Q: The target is the Staphylococcus signal transduction protein TRAP: MFITEVAFSTNKENEDRLYNKAKKNLAELNDNVKGLIDAEVWTKSKADEVEYVIVSKWQEKKDFQTWVARPEHVEEHKEMNKKIKSGESEPSPFKKVLKQYSVVEF

The starting binder is a nanobody, numbered sequentially: QVQLVESGGGLVRPGGSLRLSCAASGSDGLLLLMGWYRQAPGKQRELVARIFLPGTTDYADSVKGRFTISRDNAKNAVYLQMNSLKPEDTAVYYCNAFRFFNEDSDYWGQGTQVTVSS

The predicted pose of the binder on its target:
Amino acid sequence: MFITEVAFSTNKENEDRLYNKAKKNLAELNDNVKGLIDAEVWTKSKADEVEYVIVSKWQEKKDFQTWVARPEHVEEHKEMNKKIKSGESEPSPFKKVLKQYSVVEF
Amino acid sequence: QVQLVESGGGLVRPGGSLRLSCAASGSDGLLLLMGWYRQAPGKQRELVARIFLPGTTDYADSVKGRFTISRDNAKNAVYLQMNSLKPEDTAVYYCNAFRFFNEDSDYWGQGTQVTVSS
């Protein structure tokens, strides 16, 4: 079993945007995703910052890798990067951190 | 951040073979896509082959059946086996990688020269 945490953080003025991003990301982690066992969103508030963590549990690491690297998803990110680089779009206000874990069986 | 180091370029006769290698270093994230582009003098850079993390591949029509892309995810390396080389394959070949982590971005190698000539 394999667990991922995709943590997004931003200032509190952007919390509504972050909430909506987390909601959209969770909706994409649905019953049609091969090897997905469960998904949920965690939140944590600090003095000047808010964090939302999309947590997903997978049967195997390869199932997560197939999902995150699906061609349409990669192409969307590449197109967004082009728009940010050209000035057509603003950079994301979110800091993103990915953490990956294997489940220990005792 | 990510550094891409290419090797395996050189001079070869028509019909010959070369194997390009590219290793990524300095990444603490996922390389979702790795690939090879090429640029001949006076031409635009064009995709040659790319390979997604789960192994799905995409090839330019001009190289299908002659070139094979592969990757070693444990080493963060990508390879291009080039067979039945033609003079029109002469170009600088660039390794490319796309990272999913703190900053989603494309990374490029310095390029390696491939020359197919009598």

A: All structures and outcomes here are computed; none of these binders has been made or tested.

Q: The first mutant changes the binder's F to S at position 98, in CDR3, where the ring packs against target V74, H77 and K78. Is this predicted to impair binding?

A: Yes, severely, so the starting design remains the template. No reliable pose emerges. Serine is probably too small and polar to cover that helical surface.

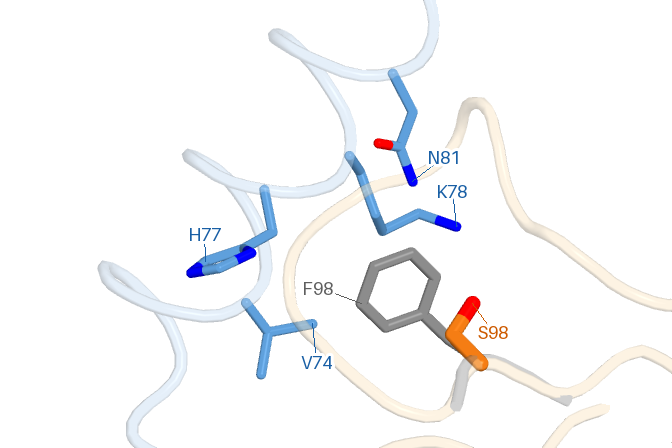
F to S at position 98, overlaid on the template's pose near target V74, H77 and K78, with the old side chain gray, the new one orange and target residues blue. Dashes in these pictures mark polar contacts in a single prediction; the description keeps to bonds found in a majority of the models.

Q: Take F to W at position 98, with D to E at position 106, whose aspartate forms a salt bridge with target K78. Is the pair deleterious?

A: Yes, it is predicted to be, and the template stays. The pose is uncertain. Tryptophan may be too bulky here, but the two effects cannot be separated.

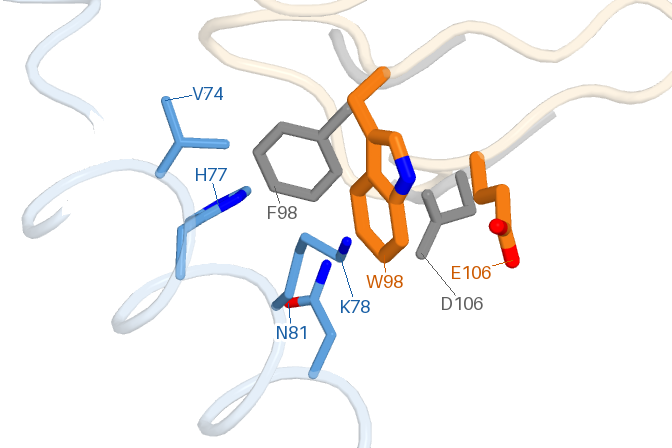
F to W at position 98 and D to E at position 106, beside target V74, H77, K78 and N81.

Q: Does D to I at position 106 alone, at that same salt bridge, push predicted affinity up or down?

A: Sharply down, and it is discarded. There is no dependable pose to inspect, but losing a negative charge near target K78 is a plausible cause.

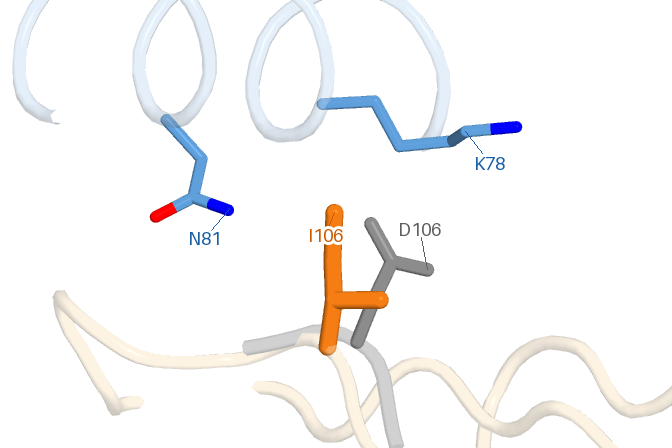
D to I at position 106, near target K78 and N81.

Q: The binder's P54, in CDR2, rests on target T66 and A69. Does P to Y at position 54, with D to N at position 106, impair binding?

A: Yes, predicted binding suffers badly, so neither is kept. The model settles on no clear pose. Asparagine removes the charge and tyrosine adds bulk beside a helix; either could be responsible.

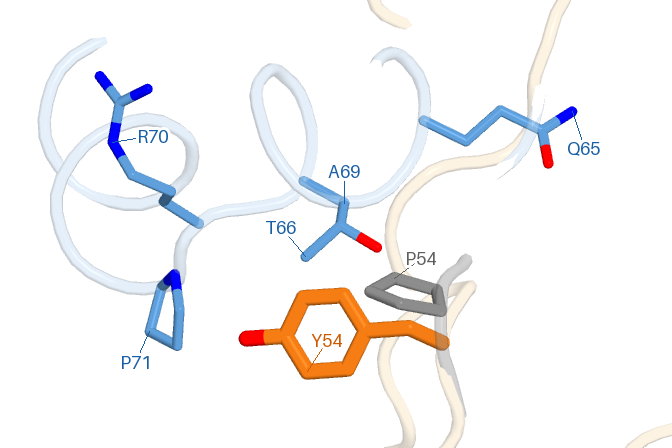
P to Y at position 54, beside target Q65, T66 and A69.

Q: Next come R to A at position 99, which has no consistent target contact, and F to W at position 100, which touches target V68, H77, K96 and L98. Are they deleterious?

A: No, they are predicted to be advantageous, and this mutant becomes the template. W100 lies against target V6, V68, H73, K96 and L98, while A99 stays off the interface. Binder L32 also gains target V68, and binder F101 a backbone hydrogen bond to target K96. The larger ring may better fill the space between helix and strands, though the alanine could contribute too.

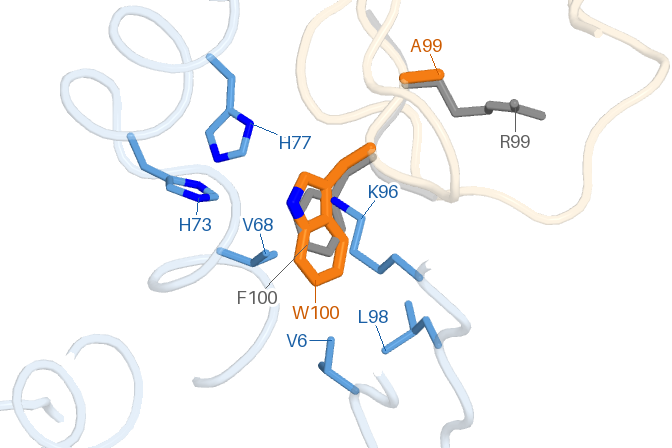
F to W at position 100 and R to A at position 99, with target V6, V68, H73, K96 and L98.

Q: In this template, P54 touches target T66 and A69, and its backbone hydrogen-bonds to target K62. Which way does P to G at position 54 move affinity?

A: Up, by prediction, giving a new template. Glycine only grazes target Q65, T66 and A69, so contacts don't explain the gain. Perhaps a freer backbone lets the loop settle more comfortably.

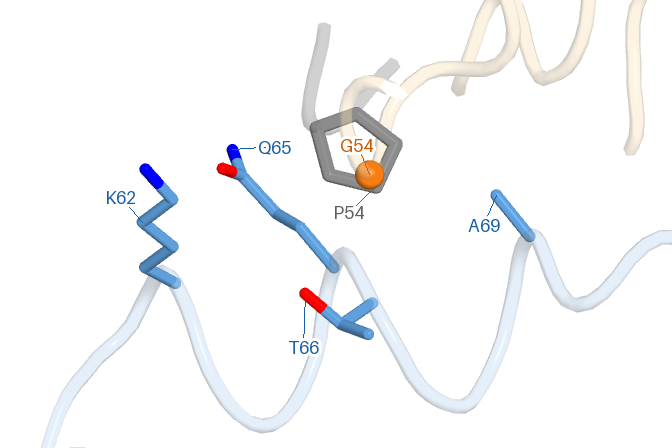
P to G at position 54, near target K62, Q65, T66 and A69.

Q: Binder F52 sits on target P71 and V74, and W100 now spans target V6, V68, H73, H77, K96 and L98. Does F to W at position 52, with W to Y at position 100, impair binding?

A: Yes, modelled binding weakens, and the template stands. W52 keeps both partners, but Y100 reaches only target V68, H77 and K96. That reduced coverage is a likely cause, although the larger ring at 52 may share the blame.

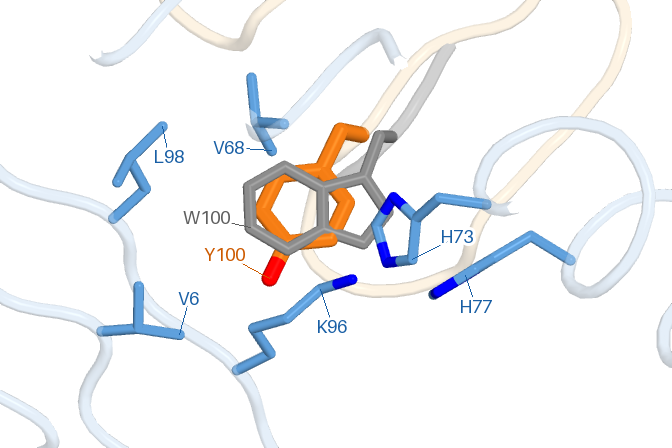
W to Y at position 100, among target V6, V68, H73, H77, K96 and L98.

Q: What of G to F at position 54, where contact is faint, plus F to L at position 101? F101 packs against target V97 and L98, with its backbone bonded to K96. Is that deleterious?

A: Yes, strongly so in the prediction, and both are dropped. F54 meets target K62, Q65 and T66, while L101 retains only the backbone bond. Binder L30 and D104 lose their packing against target L98 and H77, respectively. The added bulk at 54 may shift the binder, though that mutation is not isolated.

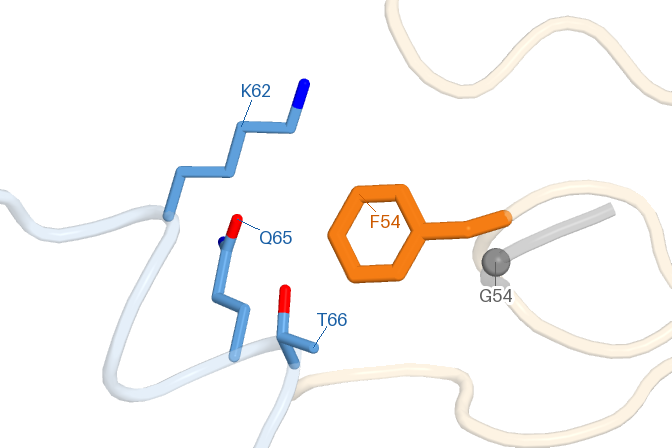
G to F at position 54 beside target K62, Q65 and T66, with the template overlaid on the mutant's pose.

Q: Binder R50 forms a salt bridge with target E75. Does R to T at position 50 send affinity up or down?

A: Far down, as computed, so arginine stays. T50 makes no lasting contact, and binder D104 stops packing against target H77. Threonine seems too short to reach E75, and nothing replaces that link.

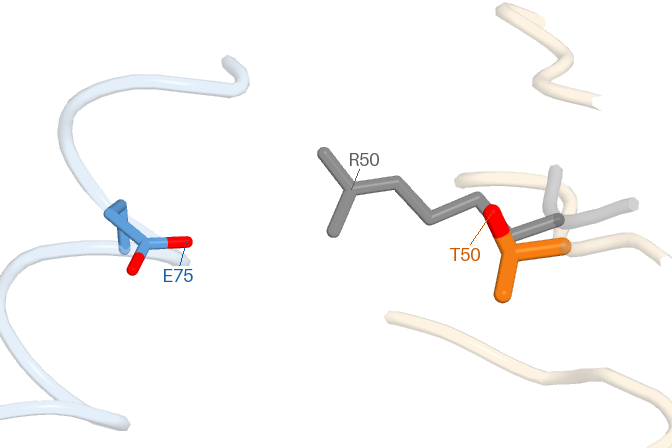
R to T at position 50, with target E75.

Q: Consider F to H at position 52, D to Y at position 104 and D to I at position 106. F52 covers target P71 and V74, D104 hydrogen-bonds to target H77 and pairs with K96, and D106 pairs with target K78. Do these impair binding?

A: Yes, the predicted loss is large, and none is retained. No trustworthy pose results. Removing two acids that face lysines probably hurts, but isoleucine at 106 was already costly alone, so this says little about the other two mutations.

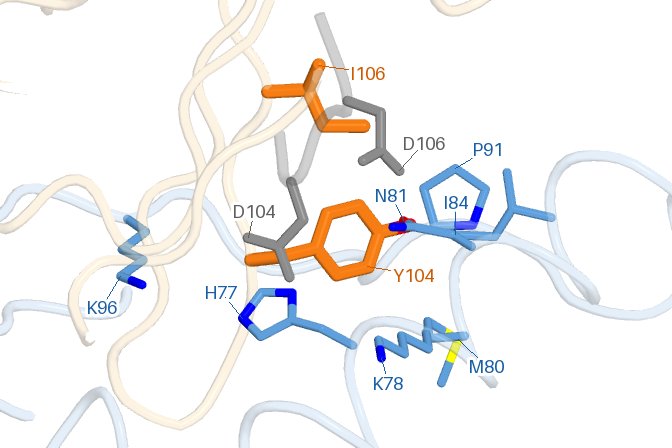
D to Y at position 104 and D to I at position 106, near target H77, K78, N81 and K96.

Q: Binder L30, in CDR1, touches target F64 and L98. Is L to I at position 30 deleterious, together with F to L at position 52, over target P71 and V74?

A: Yes, it is predicted to be highly deleterious, leaving the template unchanged. Both new residues keep the same partners, so the contacts offer no explanation. Shape may matter, such as a flat ring against the target's proline.

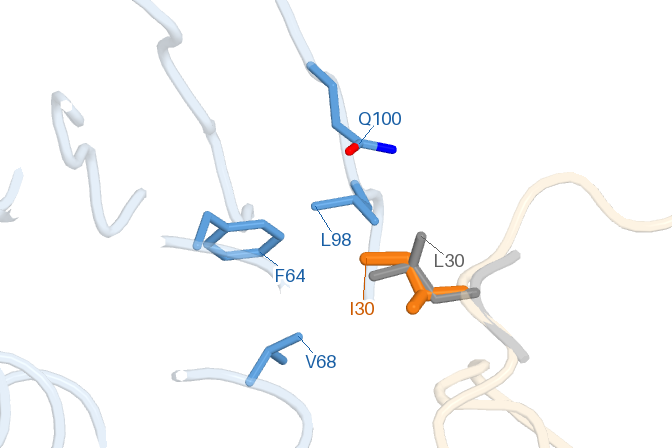
L to I at position 30, near target F64, V68 and L98.

Q: Now take L to V at position 32, F to G at position 101 and D to E at position 106. L32 touches target V68, A69 and V74; F101 contacts target K96, V97 and L98; D106 pairs with target K78. Up or down?

A: Up, in the prediction, and all three enter the template. V32 keeps target A69 and V74, G101 keeps just the backbone bond to target K96, and E106 merely brushes target K78 and N81. Binder W100 trades target V6 for F64, F98 gains target N81, and L30 loses its packing. Smaller side chains may let the loops reseat, but no single mutation can take the credit.

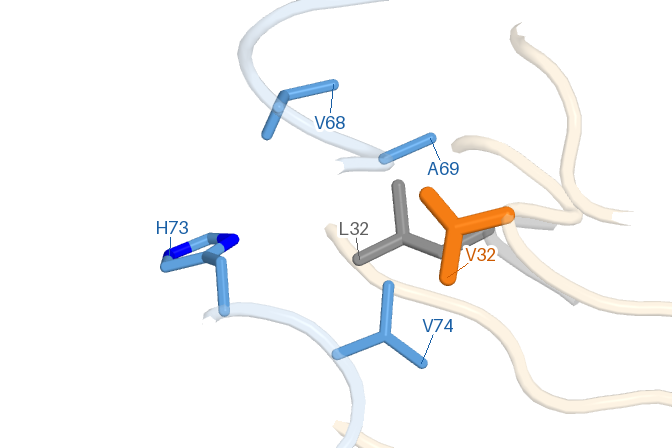
L to V at position 32, beside target V68, A69 and V74.

Q: Binder L33 lies against target V74 and K78. Does L to Y at position 33 impair binding?

A: Yes, predicted binding falls steeply, so leucine stays. Y33 keeps both contacts and adds a hydrogen bond to K78, while binder L30 and W100 regain earlier partners. None of that explains the loss; the ring may be too large for this spot.

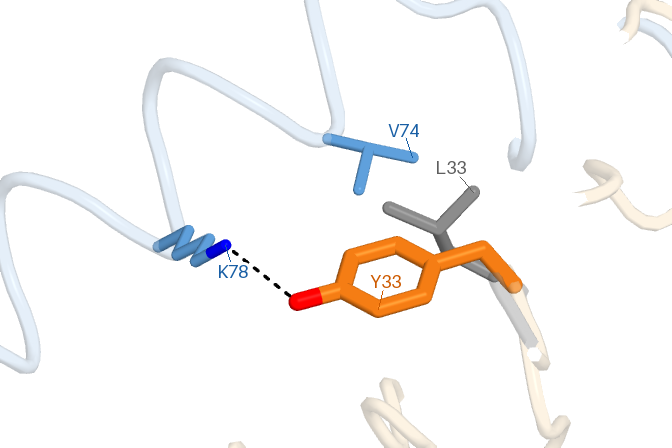
L to Y at position 33, with target V74 and K78.

Q: R50 pairs with target E75 but now also lies near the like charge of target K78. Is R to H at position 50 deleterious, combined with F to Y at position 52, on target P71 and V74?

A: No, the pair is predicted to be about neutral, and the template is kept. H50 hardly reaches E75, but Y52 preserves the packing and hydrogen-bonds to E75 itself. That bond, or relief of the repulsion, may offset the lost salt bridge.

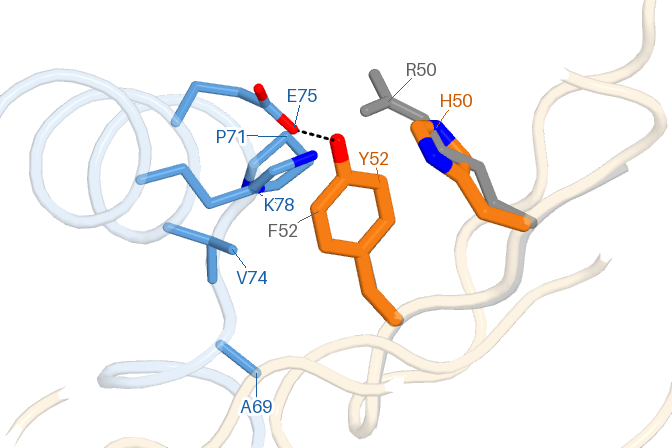
F to Y at position 52 and R to H at position 50, near target P71, V74, E75 and K78.

Q: Binder T56 touches target P71, and F98 now packs against target H77, K78 and N81. Where do T to I at position 56 and F to K at position 98 take affinity?

A: A long way down, by prediction, so neither carries forward. I56 still touches P71, but K98 only skims K78, and binder W100 and D104 stop packing against H77. Swapping a ring for a positive charge beside a target lysine is the likelier culprit.

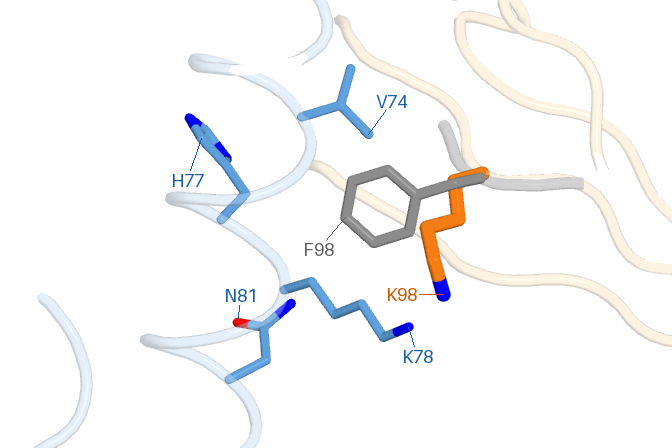
F to K at position 98, beside target H77, K78 and N81.

Q: Take F to E at position 52, G to H at position 54 and W to I at position 100. F52 covers target P71 and V74, G54 grazes target T66 and A69, and W100 touches target F64, V68, H73, H77, K96 and L98. Do they impair binding?

A: Yes, computed binding is weaker, and the template holds. H54 hydrogen-bonds to target T66, but E52 scarcely meets P71, I100 reaches only target V68, V74 and H77, and binder R50 loses its salt bridge. Giving up two aromatic rings probably outweighs the new bond.

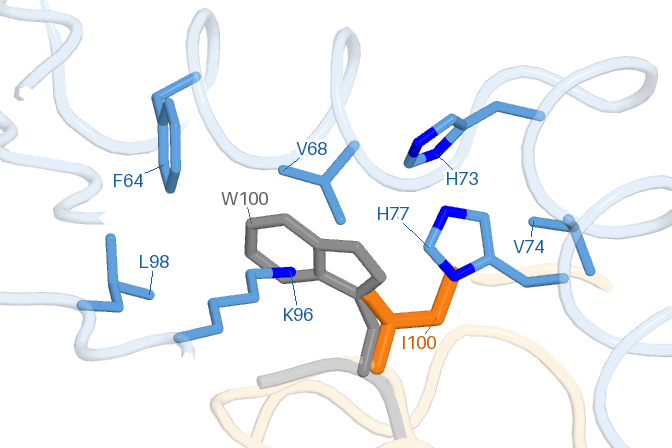
W to I at position 100, among target F64, V68, H73, V74, H77, K96 and L98.

Q: Which design is best overall?

A: The template carrying V32, G54, A99, W100, G101 and E106. It is predicted to bind far better than the start, with a confidently modelled interface.

Its sequence is: QVQLVESGGGLVRPGGSLRLSCAASGSDGLLVLMGWYRQAPGKQRELVARIFLGGTTDYADSVKGRFTISRDNAKNAVYLQMNSLKPEDTAVYYCNAFAWGNEDSEYWGQGTQVTVSS

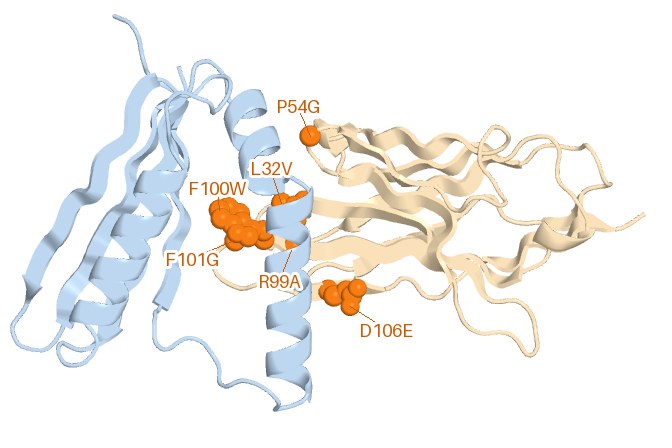
The final complex, with the target pale blue, the binder pale orange and side chains that differ from the start as orange spheres.

Q: What does this target want from a binder?

A: The predictions favor aromatic rings on its helical face: tryptophan at binder position 100, bridging target F64, V68, H73 and H77 to strand residues K96 and L98; phenylalanine at 98, against target H77, K78 and N81; and phenylalanine, or perhaps tyrosine, at 52, over target P71 and V74. Modest aliphatic side chains at 32 and 33 suit the surface around target V74.

They also favor a polar partner for target E75, such as R50, and an acid at 106, near target K78. The best design keeps D104 bonded to target H77 and the backbone of 101 bonded to target K96. Glycine is preferred at 54.

The models argue against serine or lysine at 98, tyrosine at 33, threonine at 50 and uncharged residues at 106. Rings at 54 and smaller residues at 100 also look unfavorable, though they appear only alongside other mutations. Extra contacts alone do not ensure better predicted binding.